Scientist: The target is an anti-sigma factor antagonist from Clostridia, and the site is a mostly helical patch of its surface.

Target sequence: MLNIEKITEDGVLTVLLDGKLDTGTTPELSAAVENDAETAEKIIIDMENLKYISSAGLRLLLSLHKKMMPKEGLIIKNVNETNMEIFEFTGFADILNIE

Starting nanobody: QVQLQESGGGLVQAGGSLRLSCAASERTEDFGVMGWFRQGPGKEREFAAAIRVIGGRTYYADSVKGRFTISRDNDKNTVYLQMNSLKPDDTAVYYCAATDDLIVRGIGNEKYYEYWGQGTQVTVSS

Modelled complex:
Amino acid sequence: MLNIEKITEDGVLTVLLDGKLDTGTTPELSAAVENDAETAEKIIIDMENLKYISSAGLRLLLSLHKKMMPKEGLIIKNVNETNMEIFEFTGFADILNIE
Amino acid sequence: QVQLQESGGGLVQAGGSLRLSCAASERTEDFGVMGWFRQGPGKEREFAAAIRVIGGRTYYADSVKGRFTISRDNDKNTVYLQMNSLKPDDTAVYYCAATDDLIVRGIGNEKYYEYWGQGTQVTVSS
């Protein structure tokens, strides 16, 4: 189960994730942000309530990272300890902008 | 169907060098981890080296650290194993392996690798 909340302000898309970003829910996030990502100058992914991220979720974050590179970028916020460990050993912490 | 094909094996004198290549039928950026395993005469297959596609972090078995270097060329869908200072104990069939999974904790454990090549023989003579 994944709940997705979107807030758009001044060209910044903020996405609040609650639940799990896995093989089953990653398509829901992809669909939810597809059009907004085209017009946003910056994307913030708030992971405060995200319990888990899978390989599918990581691949979507990488895709968004690449899409936002020519703009103001993708920022990942409020990563819990479990998910930060995943980012670190997979190498994503070296690529993603994590605040 | 994912296909991995090794090349570059052969006979080399101790102290010499070889470079192995592993060509993938898919783009290497579509994998999570790619690596090399080897099986010497009368031995079990063992981990040699791996590289995470994201970030490029590399891992080596203690027996090859400082002598072997794994790298990849995204444009050619190829992973390389540069083997320097070769010893007779490095004689083995070398297998290329890969997995789609980005979250592999036991990177040296062959059970986590889904795709395997046919192997290429490396023989190091004294």

Colleague: The structures and binding changes here all come from computer prediction, not measurement. Numbering runs sequentially along each chain, not by an antibody scheme.

Scientist: The binder's V104, in CDR3, only grazes target F89. How would V104S change the interaction?

Colleague: It is predicted to weaken it greatly. Serine still grazes F89, but binder I103 loses its contact with target I86, so valine may help shape the loop.

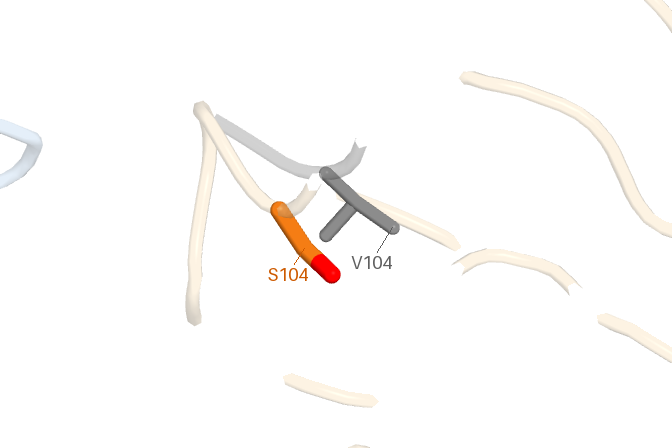
V104S, with the old side chain gray and the new orange; target residues, blue in close-ups, are too distant to appear. The close-ups each come from a single predicted structure, whose polar contacts are dashed; a bond that most other predictions lack is treated as absent in the text.

Scientist: Neighboring I103 rests against target S54, L58, I86 and F89. What would you expect from I103T?

Colleague: Stronger predicted binding, making this mutant the current lead. Threonine meets target S55 and T90 instead, and its small polar side chain may suit those neighbors.

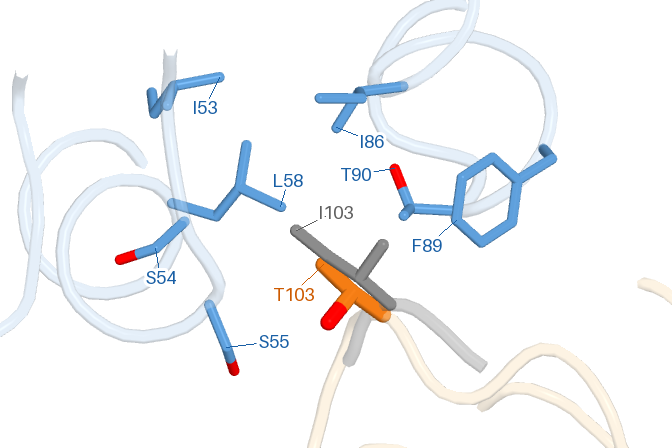
I103T among target S54, S55, L58, I86, F89 and T90.

Scientist: In CDR2, R52 lies against target F89 and T90 and hydrogen-bonds to the F89 backbone. Would R52N make the binder better?

Colleague: Probably not; it looks far worse. No reliable binding pose emerges, perhaps because asparagine is too short to reach that backbone.

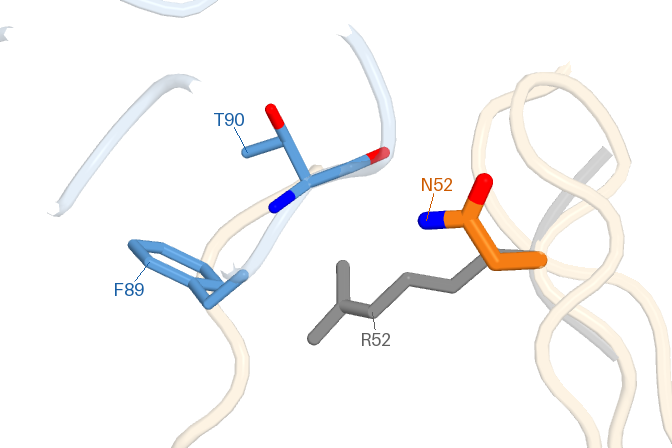
R52N overlaid on the earlier pose, beside target F89 and T90.

Scientist: Binder R27, in CDR1, sits near the like-charged target R59. Binder R57, in CDR2, brushes target E88 and F89, while R105, in CDR3, salt-bridges to target E85 and contacts F89. Is R27Y+R57G+R105H predicted to improve on the current lead?

Colleague: No, it is a large step backward, with no dependable pose. Losing the salt bridge may contribute, but the three effects cannot be separated.

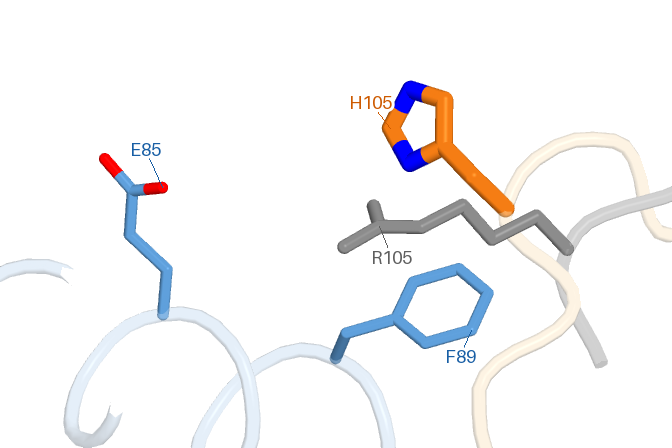
R105H beside target E85 and F89.

Scientist: F31, in CDR1, lightly touches target R59. How would F31D affect binding?

Colleague: It is expected to weaken it sharply. Aspartate finds no steady contact, and binder D30 loses its backbone hydrogen bond to R59. The ring may support this loop's shape.

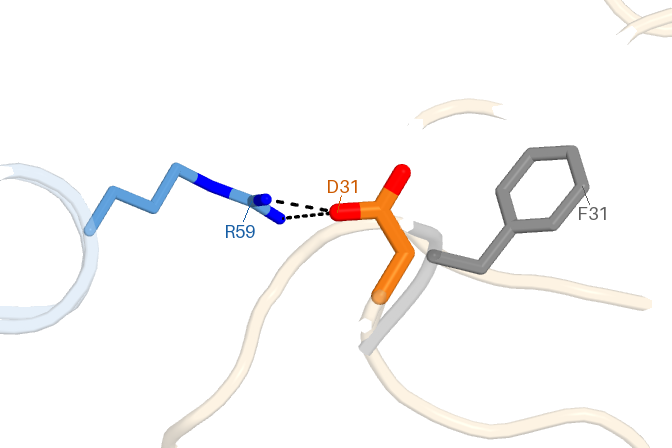
F31D near target R59.

Scientist: The adjacent G32 also skims target R59. What should G32S do, if anything?

Colleague: Predicted binding falls steeply. Serine skims R59 too, so the contacts don't explain the loss.

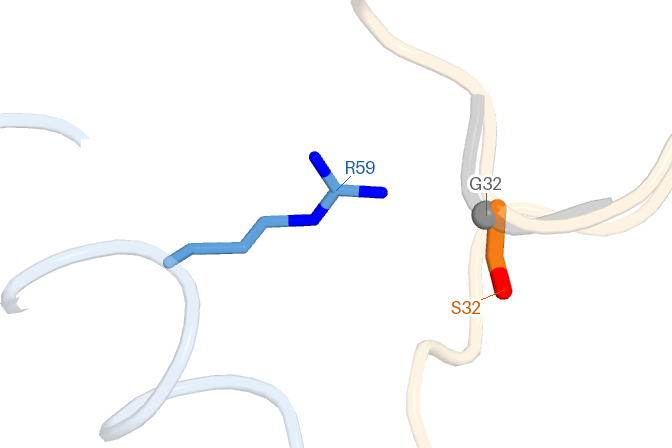
G32S near target R59.

Scientist: Binder R105 pairs with target E85 and leans on F89. Would R105E be better?

Colleague: Probably not; it looks much worse. The F89 contact survives, but the salt bridge goes, and the two glutamates probably repel. A new contact between binder I54 and target G91 doesn't compensate.

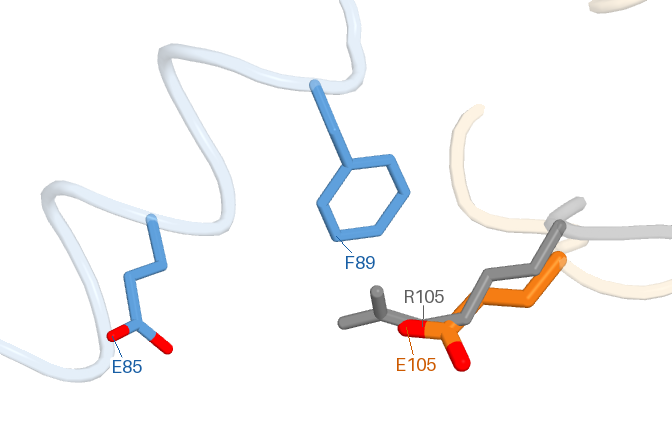
R105E beside target E85 and F89.

Scientist: E29, in CDR1, hardly touches target R59. Is E29Y a predicted improvement?

Colleague: No, it is roughly equal and isn't kept. Tyrosine settles against R59, but the added contact brings no evident benefit.

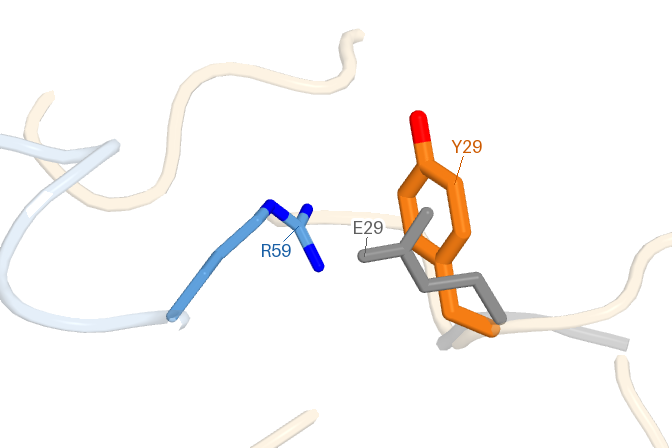
E29Y near target R59.

Scientist: How would R52Y change things, replacing the arginine that bonds to target F89's backbone?

Colleague: It would greatly weaken the modelled interaction, leaving the pose uncertain. A rigid ring probably cannot reproduce arginine's flexible reach and hydrogen bonding.

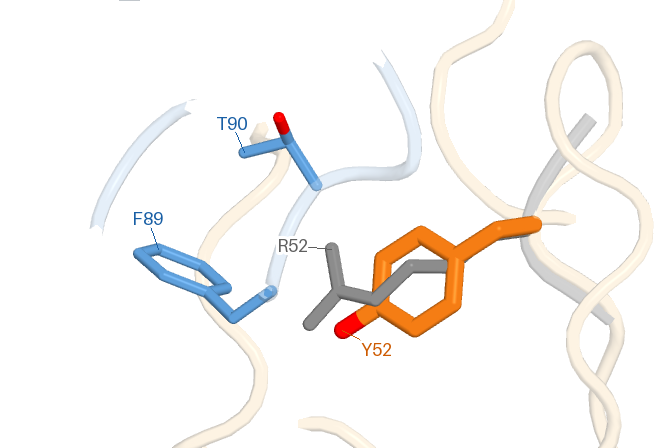
R52Y overlaid on the earlier pose, beside target F89 and T90.

Scientist: That arginine also lies along target F89 and T90. What do you expect from R52M?

Colleague: Much weaker predicted binding, with no convincing placement. Methionine is flexible, but its side chain lacks both charge and a hydrogen-bond donor, suggesting that packing alone is insufficient.

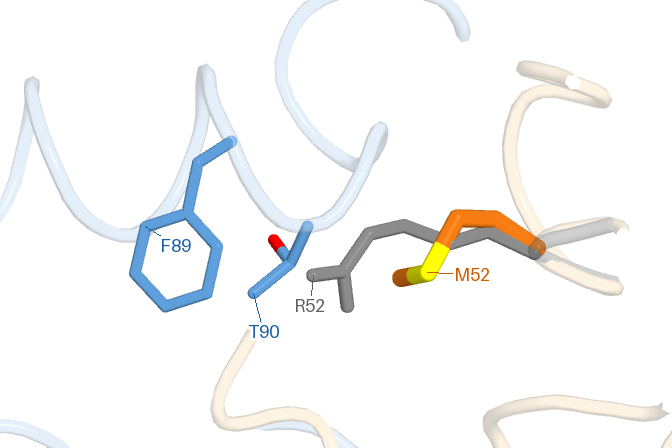
R52M overlaid on the earlier pose, beside target F89 and T90.

Scientist: I54, in CDR2, nestles against target L62, F92 and I95. Would I54K improve the binder?

Colleague: Probably not; it looks far worse, and no trustworthy complex emerges. Burying a charge among those hydrophobic residues is likely costly.

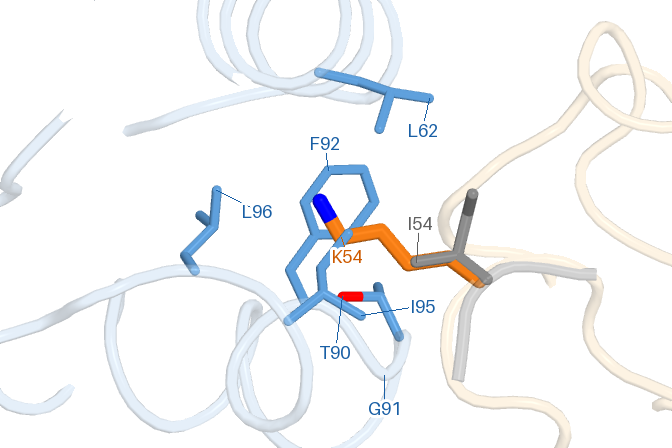
I54K overlaid on the earlier pose, near target L62, F92 and I95.

Scientist: Back at binder G32, just touching target R59, is G32E predicted to beat the current lead?

Colleague: No, it falls far behind, without a settled pose despite a charge complementary to R59. Since serine also does badly, the loop may need glycine's small size or backbone freedom.

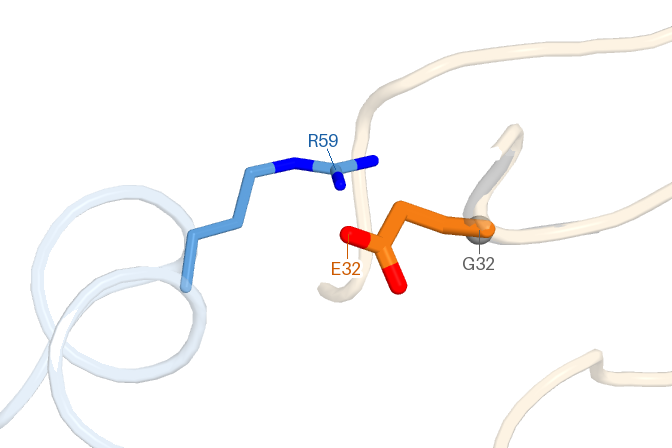
G32E overlaid on the earlier pose, near target R59.

Scientist: R105A trims the binder side chain that reaches target E85 and F89. How would the interaction change?

Colleague: It is predicted to become far weaker, with no reliable pose. Alanine can supply neither the salt bridge nor a long packing surface, which probably explains the loss.

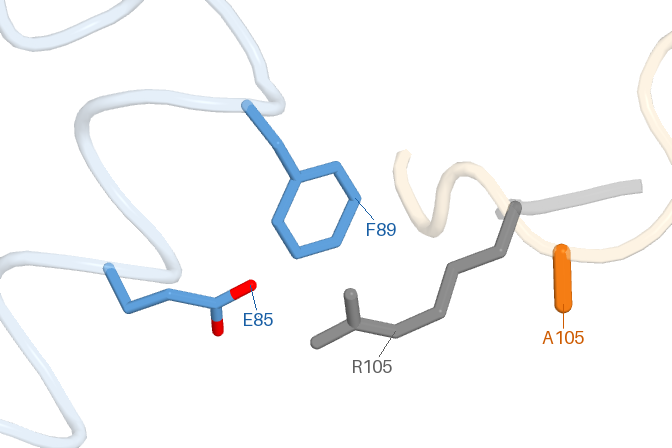
R105A overlaid on the earlier pose, beside target E85 and F89.

Scientist: Binder T103 contacts target S55 and T90. What would T103L do?

Colleague: It weakens predicted binding. Leucine touches target S54, L58 and F89, much as isoleucine does, and binder D101 gains a hydrogen bond to S55. Even so, the position seems to prefer the smaller, more polar threonine.

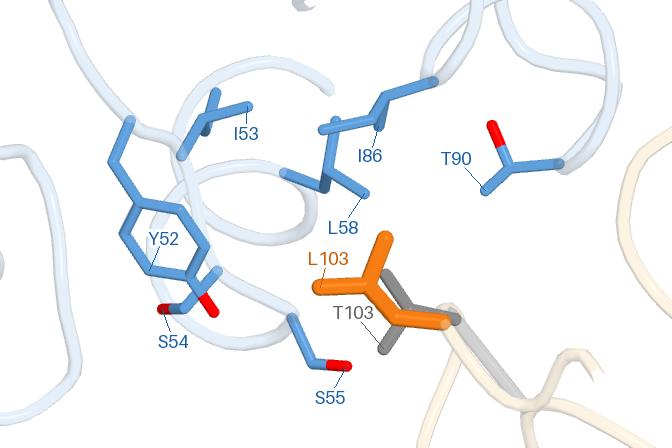
T103L among target S54, S55, L58 and T90.

Scientist: Given binder R52's contacts with target F89 and T90, would R52F be better?

Colleague: Probably not; it looks much worse, with an unresolved pose. The ring cannot donate a hydrogen bond to F89's backbone. All four replacements suggest a need for arginine's combination of reach and donor groups.

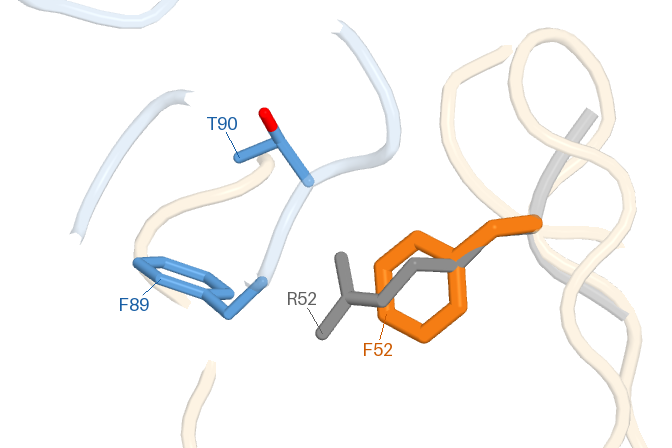
R52F overlaid on the earlier pose, beside target F89 and T90.

Scientist: L102, in CDR3, sits among target S55, L58, R59 and F92, with a backbone hydrogen bond to S55. Is L102F a predicted improvement?

Colleague: Yes, and it joins I103T in the current lead. Phenylalanine keeps that bond and the packing against L58, R59 and F92, and may fill this largely hydrophobic spot better. Binder I54 also gains contact with target G91, and binder D101 bonds to S55.

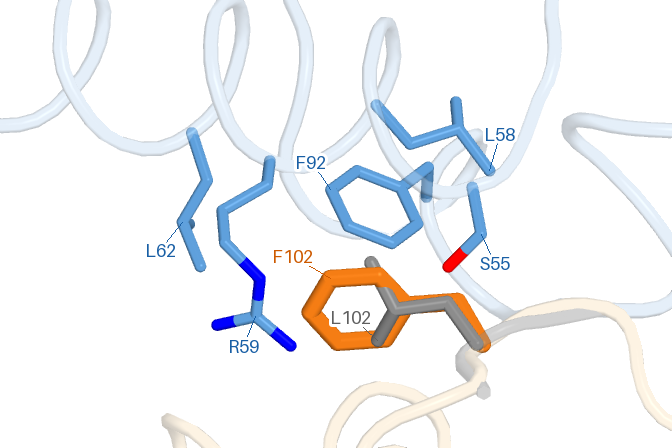
L102F among target S55, L58, R59, L62 and F92.

Scientist: Binder I54 now touches target L62, G91, F92 and I95. In CDR3, D100 makes a backbone hydrogen bond to target R59, and F102 contacts target L58, R59 and F92. How would I54F+D100N+F102L change binding?

Colleague: It is expected to weaken it. Both CDR3 positions keep their backbone bonds, but F54 misses G91. Binder D30 loses a salt bridge to target K66, and binder D101 its bond to target S55, although binder E29 gains a backbone bond to R59. Undoing L102F plausibly contributes; the other substitutions aren't isolated.

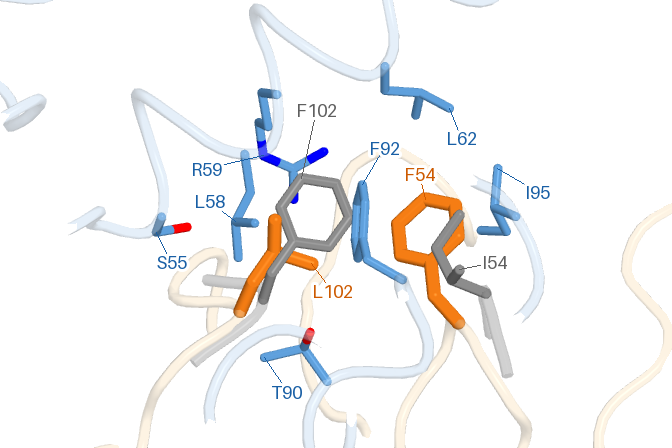
F102L and I54F near target L58, R59, L62, F92 and I95.

Scientist: D30, in CDR1, has that K66 salt bridge and a backbone hydrogen bond to target R59. Binder I54 covers the patch around target F92, while Y112, in CDR3, has no steady contact. What do you expect from D30E+I54V+Y112E?

Colleague: Stronger predicted binding, so this mutant becomes the current lead. E30 keeps both interactions, V54 retains only target F92 and I95, and E112 makes no lasting contact. Binder R27 comes near the like-charged R59. These contacts don't explain the gain, and no single substitution can take credit.

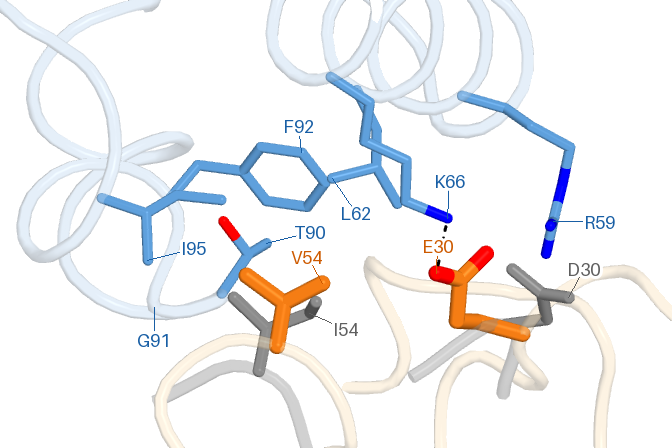
I54V and D30E near target R59, K66, F92 and I95.

Scientist: Binder F102 still rests against target L58, R59 and F92. Would F102N make it better?

Colleague: Probably not; it looks far worse, with no credible pose. A small polar amide is likely a poor match for that hydrophobic surface.

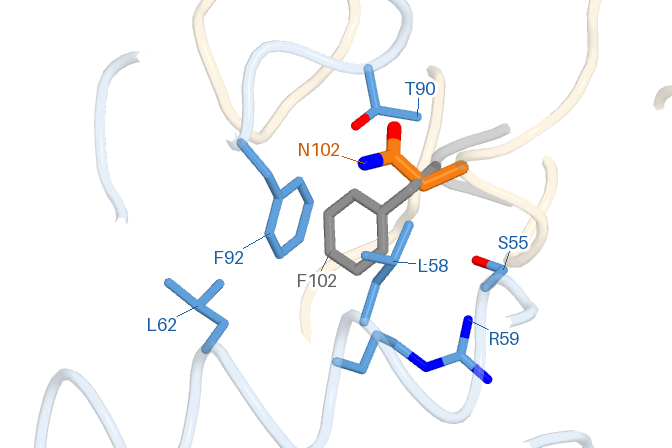
F102N overlaid on the earlier pose, near target L58, R59 and F92.

Scientist: Which design comes out best overall?

Colleague: The one carrying D30E+I54V+L102F+I103T+Y112E. It is predicted to be far better than the start, with a confidently modelled interface.

Final sequence: QVQLQESGGGLVQAGGSLRLSCAASERTEEFGVMGWFRQGPGKEREFAAAIRVVGGRTYYADSVKGRFTISRDNDKNTVYLQMNSLKPDDTAVYYCAATDDFTVRGIGNEKEYEYWGQGTQVTVSS

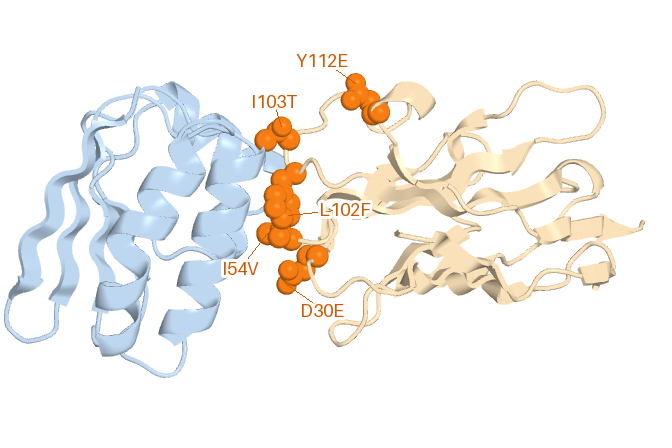
The final complex, target pale blue and binder pale orange, with side chains that differ from the start as orange spheres.

Scientist: What does this target want from a binder?

Colleague: The predictions favor a hydrophobic center: phenylalanine at binder position 102 against target L58, R59 and F92, and valine or isoleucine at 54 against target F92 and I95. At 103, they prefer a small polar threonine beside target S55.

Around that center, they favor binder R52 reaching target F89's backbone, and binder R105 pairing with target E85. The best model also has an acidic residue at 30 facing target K66, and backbone hydrogen bonds from binder positions 30 and 100 to target R59, and from 102 to S55.

They disfavor replacing either of those arginines, putting lysine or asparagine into the hydrophobic center, or using larger hydrophobic residues at 103. They also favor keeping binder F31, G32 and V104, which scarcely touch the target but may hold the loops in shape.